Editing a nanobody against a Maricaulis DUF2794 protein

The starting design was a 121-residue nanobody that sat against a helix and a neighbouring strand of a DUF2794 domain-containing protein from Maricaulis. All structures and outcomes here were computed, so better or worse always means predicted, never measured. Numbering runs sequentially along each chain, without an antibody scheme.

Target, possibly one domain of the protein: MQSLSPFAKRKPDPVMWNRRELDAILRVYGRFVAQGEWKDYAIDGLRTEAVFSIFRRASEVPMFTVVKTPADTNRQGQYKVIAMSGQILKRGNDLTQVMKVFEKKKFQVID

Starting nanobody: QVQLVESGGGLVQAGGSLRLSCAASGFTISNADVHWYRQAPGKEREWVAAIYRIGDFTHYADSVKGRFTISRDNAKNTVYLQMNSLKPEDTAVYYCNVNRLLGGGGSEEYWGQGTQVTVSA

Folding the sequences together gives this model.
């Protein structure tokens, strides 16, 4: 065991969205805010994934989540969009393409 | 108490520039996403640009990308829209907008009264 400083601690960095990724998400997010469909968001960096949670209004449960799981890059892709039901709506390694799922889902969220 | 006030509109010839201001009072503008919209007579409201509370990310509608720049001055609690290379189709009333969830799941939508931009041929 080698510790060189009592103030230096090594913790795994959380998975975080980078600037290019946030730009891609926010471009879509802003359109839906303009339409009155989405109201707020939260960003979380966790040990294995980064999460962008999308909220409709006074709900504490996100309507959608956009998730980056880098460990999945060589599997079904590191990016995915998850509906409130837990259903994965789209996944892949190209976030811009994954976010296009919202172009196909022009239906109102239930009334 | 929350108020947004737009200013800087006016009449300008095509190719000209204007700088719009959205001055906020009653809250700290850096804690909010700020959007600009515009509405021409007889047309639906059109989203123009946004500046987000995270990282000062900015986005623009395709029709204005490269000509308009949104920015924020936290010291003045103000967001700006710099409009260059103006075209007659940019003629509209321009509004700034903030949507905020007030910590209890409620949402507040704030709009300014708008500022007229008229671009003559």
């Amino acid at each position: 065991m080698q510790s060189l400083s009592p103030f230096a601690k090594r913790k795994p960095d959380p998975v975080m969205w980078n600037r290019r990724e946030l730009d891609a998400i926010l471009r879509v997010y802003g359109r839906f805010v303009a339409q009155g469909e989405w109201k707020d968001y939260a960003i979380d960096g966790l040990r294995t994934e980064a999460v962008f949670s999308i909220f409709r209004r006074a709900s504490e449960v996100p309507m959608f989540t956009v998730v980056k799981t880098p460990a999945d890059t060589n599997r079904q892709g590191q990016y995915k969009v998850i509906a409130m039901s837990g259903q994965i709506l789209k996944r892949g390694n190209d976030l811009t393409q994954v976010m296009k799922v919202f172009e196909k889902k022009k239906f109102q969220v239930i009334d | 108490q929350v108020q947004l006030v737009e200013s800087g509109g006016g009449l300008v010839q095509a190719g000209g520039s204007l700088r719009l201001s959205c001055a906020a009072s009653g809250f700290t503008i850096s804690n909010a996403d700020v959007h600009w919209y515009r509405q021409a007579p007889g047309k639906e409201r059109e989203w123009v640009a946004a500046i987000y509370r995270i990282g000062d990310f900015t986005h623009y509608a395709d029709s204005v990308k490269g000509r308009f720049t949104i920015s924020r001055d936290n010291a003045k609690n103000t967001v700006y829209l710099q409009m260059n290379s103006l075209k007659p189709e940019d003629t509209a009333v321009y509004y700034c907008n903030v949507n905020r969830l007030l910590g209890g799941g409620g949402s507040e939508e704030y709009w300014g009264q708008g500022t007229q931009v008229t671009v003559s041929a």

CDR2 supplied most of the contacts. Its Tyr52, Ile54, Phe57 and His59 met the target helix around Leu26, while Arg53 reached the strand, lying against target Tyr41 and forming a salt bridge with Asp40. Asp33 in CDR1 hydrogen-bonded to the same tyrosine, and framework Tyr37 and Trp47 covered target Ala34. Each mutant was built on, and compared with, the best design up to that point, which I call the working design.

What p.Gly55Leu did to predicted binding was strengthen it. This CDR2 glycine had made a backbone hydrogen bond to target Arg19. Leucine only grazed Arg19 and Leu22, but the binder's Leu101 picked up a contact with target Phe55. Extra nonpolar surface beside the helix may have helped, though such light contact is a thin explanation. Leu55 entered the working design.

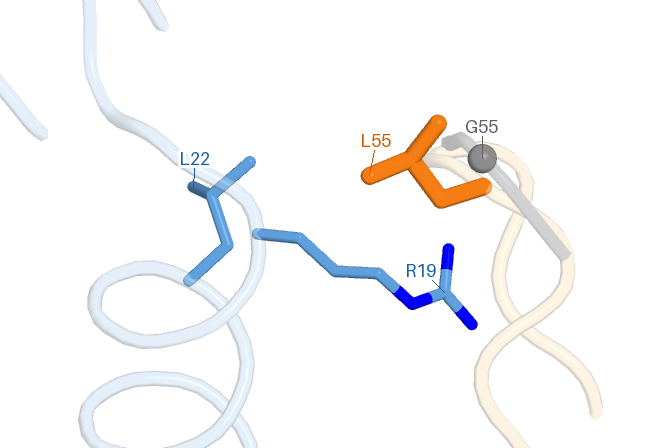
The p.Gly55Leu edit near target Arg19 and Leu22, with the old residue gray, the new one orange and target residues blue. In every panel, a dashed line is a polar contact in that particular model; a bond that most other predictions lack is treated as absent in the text.

Checked in silico, p.Arg53Val looked like a major downgrade. In CDR2, arginine had paired with target Asp40, hydrogen-bonded to the backbone of Tyr41 and rested against that residue. Valine made no lasting contact, presumably because it is short and has no polar tip. The binder's His35 and Ile54 also lost their contacts with target Val33 and Leu26, respectively.

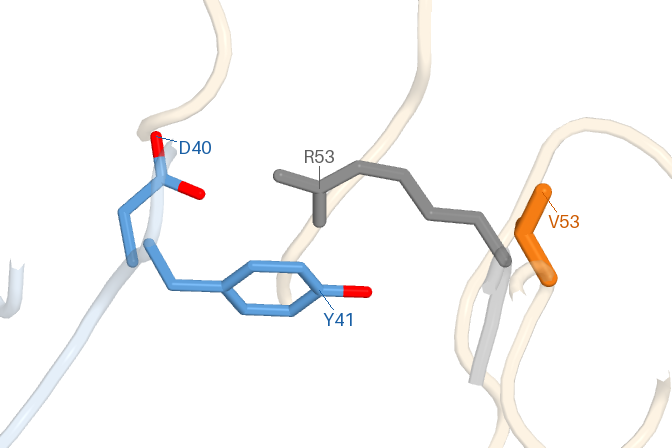
The p.Arg53Val edit with target Asp40 and Tyr41.

For p.Tyr52His, the affinity prediction was a steep decline from the working design. This CDR2 tyrosine had leaned on target Leu26 and Tyr29, and with histidine the complex could not be modelled reliably. A smaller, more polar ring probably covers that hydrophobic stretch of helix less well.

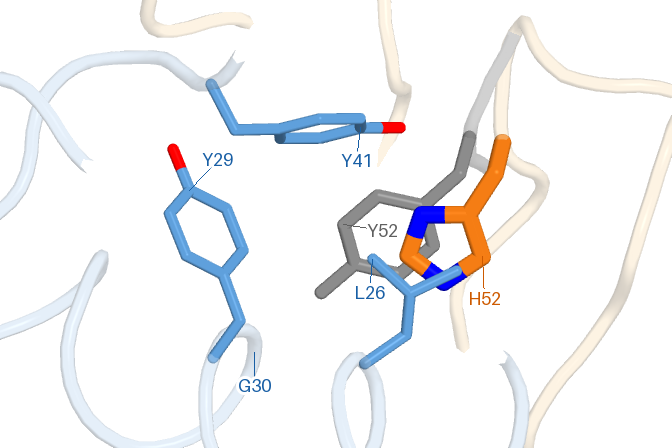
The p.Tyr52His edit with target Leu26, Tyr29, Gly30 and Tyr41.

Introducing p.Arg53Lys was predicted to lower binding sharply. Lysine kept the positive charge but only brushed target Tyr41, without the Asp40 salt bridge or the backbone hydrogen bond. Charge alone seemed insufficient, perhaps because arginine's flat guanidinium group can both lie against a ring and donate hydrogen bonds in several directions.

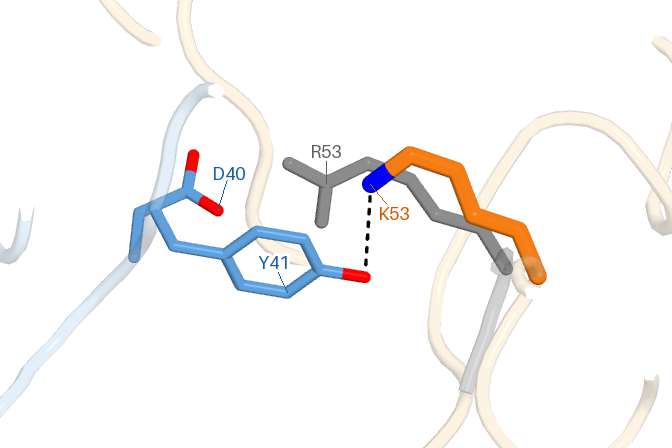
The p.Arg53Lys edit with target Asp40 and Tyr41.

The modelled effect of p.Tyr52Lys was to weaken binding greatly. No dependable binding arrangement emerged, so there were no new contacts to read. A flexible, charged chain is plausibly a poor substitute for an aromatic ring against target Leu26 and Tyr29.

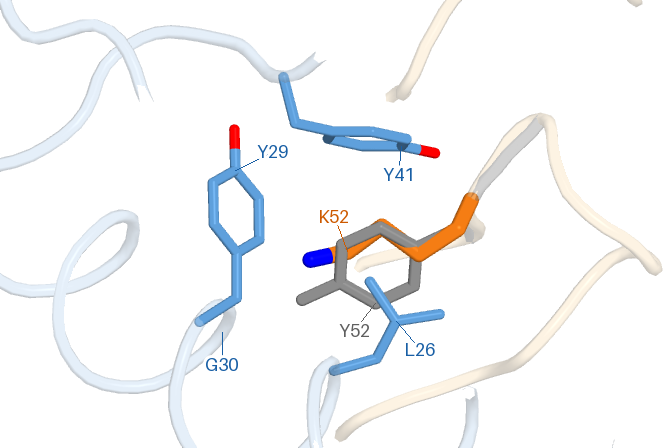
The p.Tyr52Lys mutant laid onto the earlier design's pose, with target Leu26, Tyr29, Gly30 and Tyr41.

On the computer, p.Tyr52Ser came out as a severe downgrade. Again the nanobody's placement was uncertain. Serine retains a hydroxyl but none of the ring, and together with histidine and lysine it suggested that target Leu26 and Tyr29 need a broad, largely nonpolar partner.

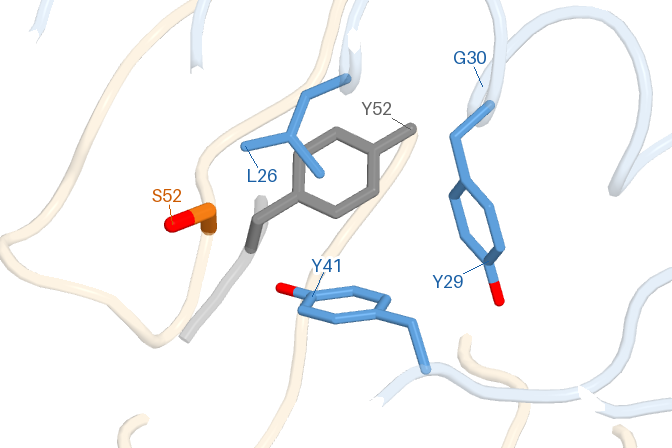
The p.Tyr52Ser edit with target Leu26, Tyr29, Gly30 and Tyr41.

With p.Leu101Phe, predicted affinity declined from the working design. This CDR3 leucine had touched target Asp40 and Phe55, whereas phenylalanine kept only Asp40. The rigid ring may have fitted less easily in this setting, and Leu101 stayed.

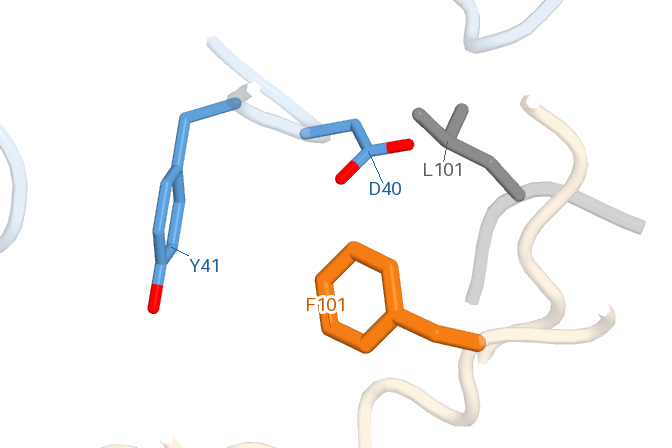
The p.Leu101Phe edit with target Asp40 and Tyr41, the old binder laid onto the new pose.

Putting in p.Phe57Thr was expected to lower binding considerably. The CDR2 phenylalanine had spanned target Arg19, Leu22, Asp23 and Leu26, while threonine reached only Leu26. The binder's His59 gained a hydrogen bond to Asp23, but that apparently could not make up for uncovering so much of the helix.

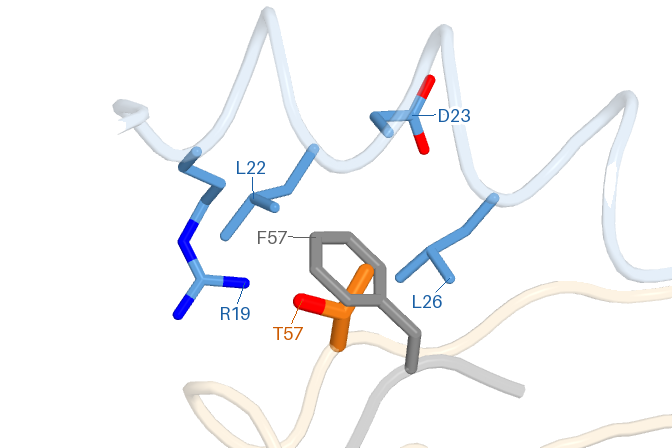
The p.Phe57Thr edit with target Arg19, Leu22, Asp23 and Leu26.

What p.Asn99Glu did in the model was weaken binding badly. The CDR3 asparagine had skimmed target Lys39 and Asp40. Glutamate settled against Lys39 without forming a salt bridge, and the binder's Ile54 came away from target Leu22 and Leu26. An unpaired negative charge near Asp40 could have been costly.

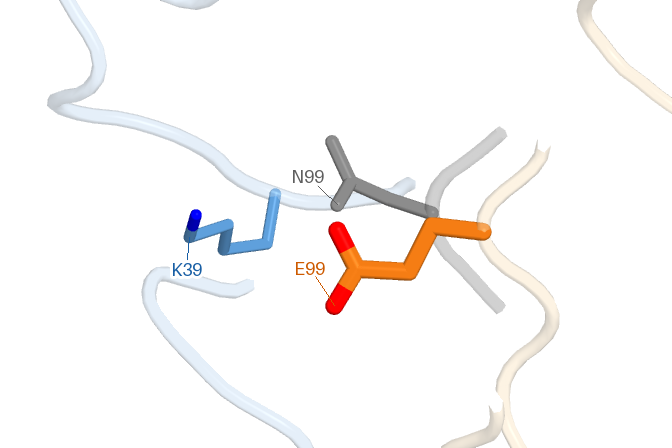
The p.Asn99Glu edit with target Lys39.

Run in silico, p.Phe57Leu looked like an upgrade. Leucine preserved the contacts with target Arg19, Leu22, Asp23 and Leu26. Binder Leu55 gained a backbone hydrogen bond to Arg19, His59 bonded to Asp23 and Tyr37 met Ala34, although Ile54 lost Leu26. Leucine seemed long enough to cover what threonine could not, while perhaps seating the loop better than a ring. Leu57 joined Leu55 in the working design.

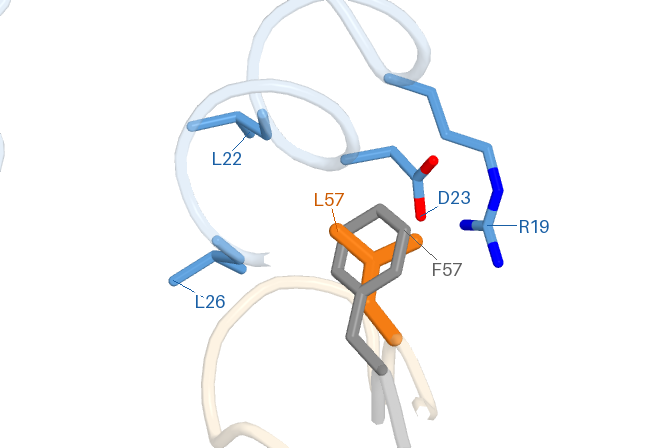
The p.Phe57Leu edit with target Arg19, Leu22, Asp23 and Leu26.

The affinity call for p.Leu101Phe on this new background was a predicted decline. Leucine now rested on target Asp40 and Ala58, and phenylalanine managed only a glancing contact with Asp40. As before, the ring on its own gave up a nonpolar neighbour without finding another, which may explain the loss.

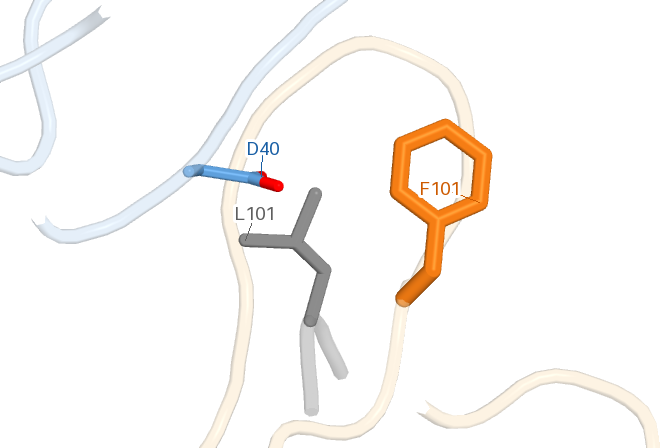
The p.Leu101Phe edit with target Asp40, the old binder laid onto the new pose.

Introducing p.Asn99Phe lowered predicted binding. Asparagine had been in faint contact with target Val33 and Lys39. Phenylalanine pressed against Lys39, but framework Tyr37 lost target Ala34, so the added bulk may have shifted how the nanobody sat.

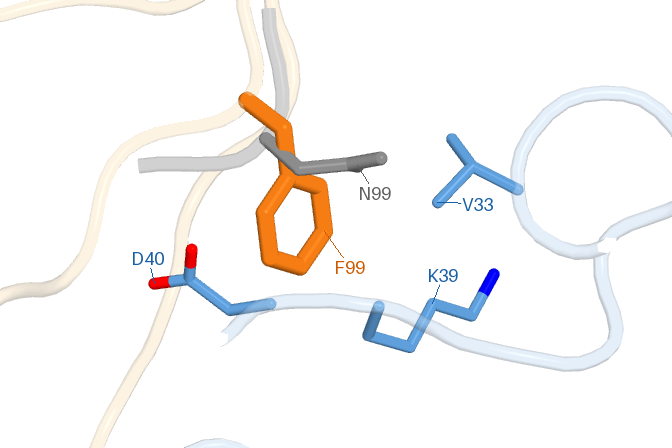
The p.Asn99Phe edit with target Val33, Lys39 and Asp40.

What p.Glu109Ser did to computed binding was leave it about as it was. The CDR3 glutamate had formed a salt bridge with target Lys39, and serine made no persistent contact. Exposed ion pairs often contribute little because water competes for both charges, which could apply here. Glu109 was retained.

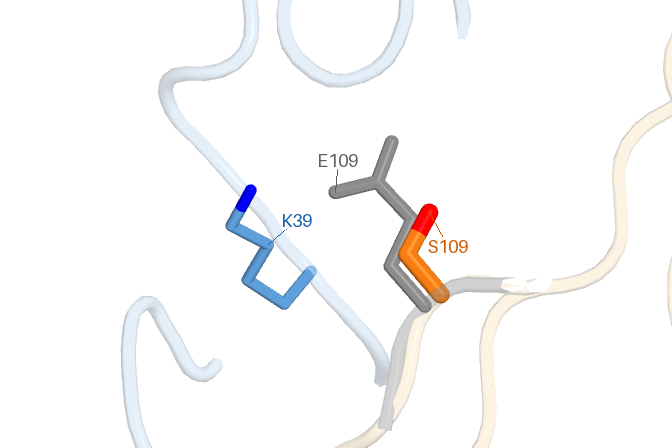
The p.Glu109Ser edit with target Lys39.

Modelled together, p.Asn99Gly/p.Leu101Tyr/p.Ser107Ala looked like a downgrade. Within CDR3, Gly99 gave up the light contacts with target Val33 and Lys39, and Tyr101 traded packing against Asp40 and Ala58 for a backbone hydrogen bond to Asp40. Position 107 had no stable contact before or after. Lost packing is a plausible cause, but no single edit could be blamed.

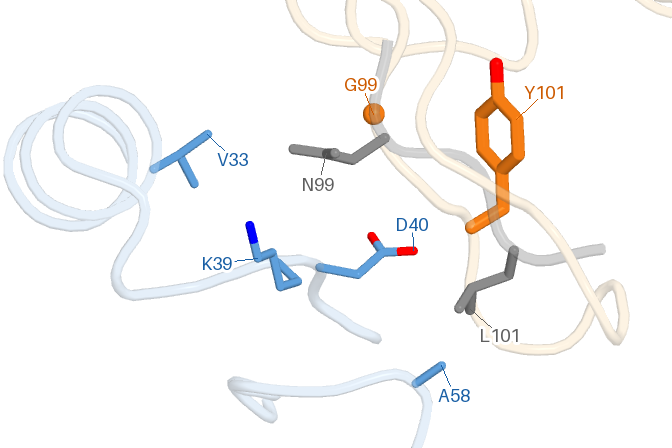
The p.Asn99Gly and p.Leu101Tyr edits with target Val33, Lys39, Asp40 and Ala58.

For p.Ile54Ala/p.Leu55Tyr/p.Leu101Tyr, the forecast was a large drop in affinity from the working design. Ile54 had nestled against target Leu22, Tyr41 and Ile43, which alanine hardly reached. Tyr55 kept leucine's contacts and added target Asn18, while Tyr101 only skimmed Asp40 and Tyr41. New hydrogen bonds appeared from binder Arg53, His59 and Ser107, but Tyr37 left target Ala34. Underfilling the hydrophobic patch at position 54 may have mattered, though that edit was not tested separately.

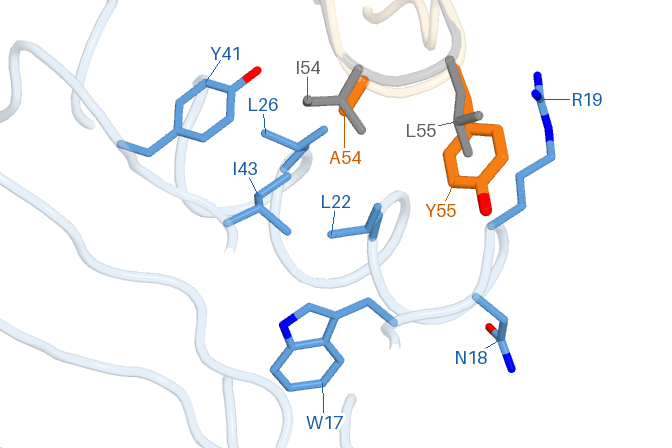
The p.Ile54Ala and p.Leu55Tyr edits with target Asn18, Arg19, Leu22, Leu26, Tyr41 and Ile43.

Swapping in p.Arg53His was predicted to reduce binding heavily. Histidine still touched and hydrogen-bonded to target Tyr41, but lost its backbone and the Asp40 salt bridge. Binder Leu57 and Leu101 also slipped off target Leu26 and Ala58, respectively. Valine, lysine and histidine had all lacked both of those polar links, suggesting that arginine's reach and geometry mattered.

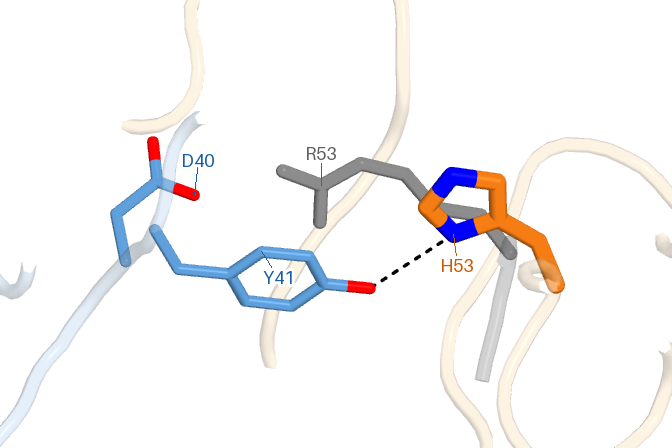
The p.Arg53His edit with target Asp40 and Tyr41.

What p.Ile54Val/p.Asn99Phe/p.Leu101Phe did to predicted binding was strengthen it. Val54 kept isoleucine's contacts with target Leu22, Tyr41 and Ile43. Phe99 now lay against both Val33 and Lys39, and Phe101 against Asp40 and Tyr41. The binder's Arg53 gained a hydrogen bond to Tyr41 and lost the Asp40 salt bridge, so that ion pair was apparently dispensable here.

Each phenylalanine had been unfavourable alone on the same background, so the edits seemed to depend on one another. Perhaps the smaller valine let the rings settle, or the rings supported each other, but no mutant separated these possibilities. All three edits went into the working design.

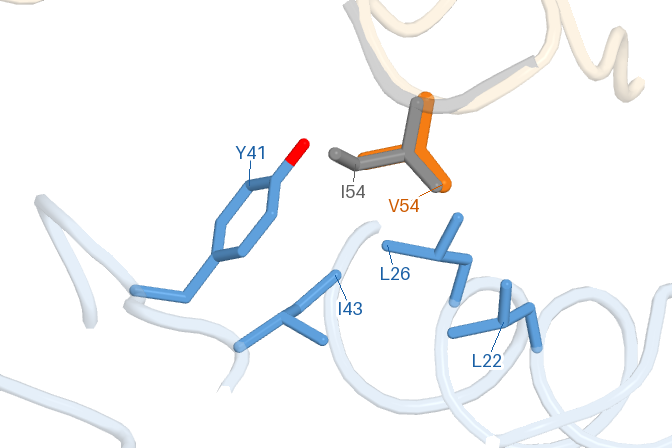
The p.Ile54Val edit with target Leu22, Leu26, Tyr41 and Ile43.

Checked in silico, p.Asp56Asn looked like a wash. Neither side chain held a contact with the target, which probably explains why removing this CDR2 charge made little difference. Asp56 stayed.

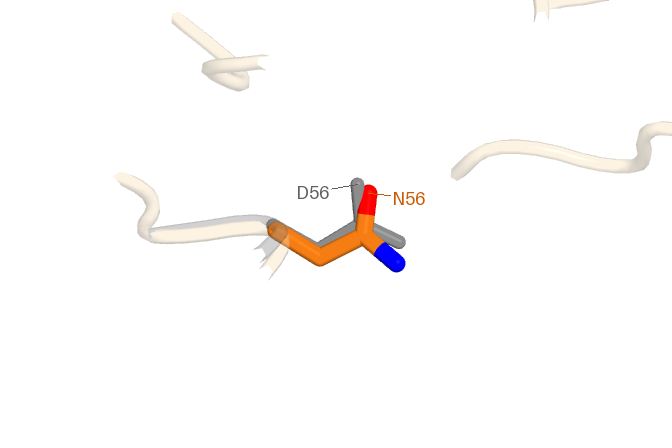
The p.Asp56Asn edit, with no target residue close enough to be drawn.

For p.Gly105Phe, predicted affinity showed no real departure from the working design. The CDR3 glycine had made no regular contact, and phenylalanine just reached target Ala58 and Ser59. The ring probably buried too little surface to matter, and it was not kept.

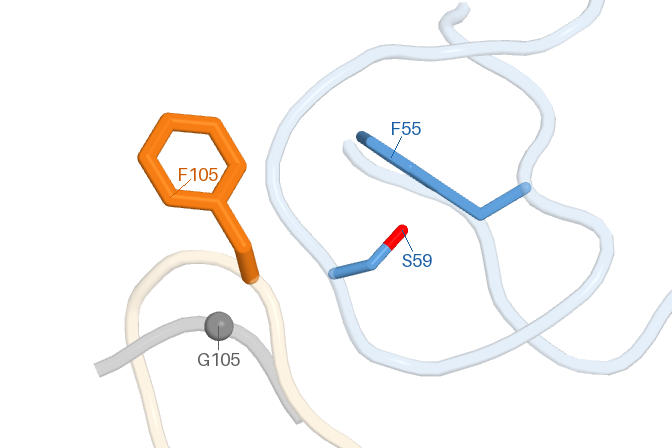
The p.Gly105Phe edit with target Phe55 and Ser59.

The best design overall carried p.Ile54Val/p.Gly55Leu/p.Phe57Leu/p.Asn99Phe/p.Leu101Phe. It was predicted to bind far better than the start, with a confidently modelled interface.

Final nanobody: QVQLVESGGGLVQAGGSLRLSCAASGFTISNADVHWYRQAPGKEREWVAAIYRVLDLTHYADSVKGRFTISRDNAKNTVYLQMNSLKPEDTAVYYCNVFRFLGGGGSEEYWGQGTQVTVSA

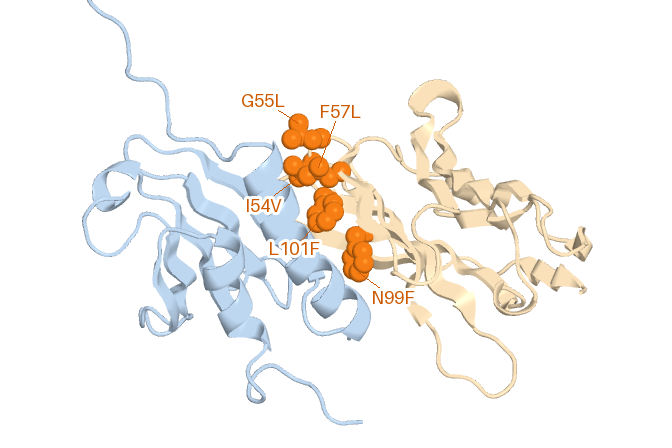
The whole final complex, with the target pale blue, the binder pale orange and side chains that differ from the start as orange spheres.

For this target, the predictions favor nonpolar coverage of the helix and well-placed hydrogen bonds to the strand, mostly from CDR2. On the binder, that means tyrosine at 52 against target Leu26 and Tyr29, and arginine at 53 to engage Tyr41 and its backbone. Leucine is preferred at 55 beside target Arg19, and at 57 across Arg19, Leu22, Asp23 and Leu26. Position 54 appears to suit a branched hydrophobic residue against target Leu22, Tyr41 and Ile43. In CDR3, phenylalanines at 99 and 101 cover target Val33, Lys39, Asp40 and Tyr41, but were favored only as a pair alongside Val54. Binder Asp33, His35, Tyr37, Trp47 and His59 also contribute contacts, though none was varied.

The predictions argue against smaller or charged replacements for the binder's Tyr52, substitutes for Arg53 even with the same charge, a short polar residue at 57, glutamate at 99, and either CDR3 phenylalanine alone. The edits at 56, 105 and 109 made little predicted difference, even when a salt bridge was lost, so the priority is a close fit around target Leu22, Leu26 and Tyr41.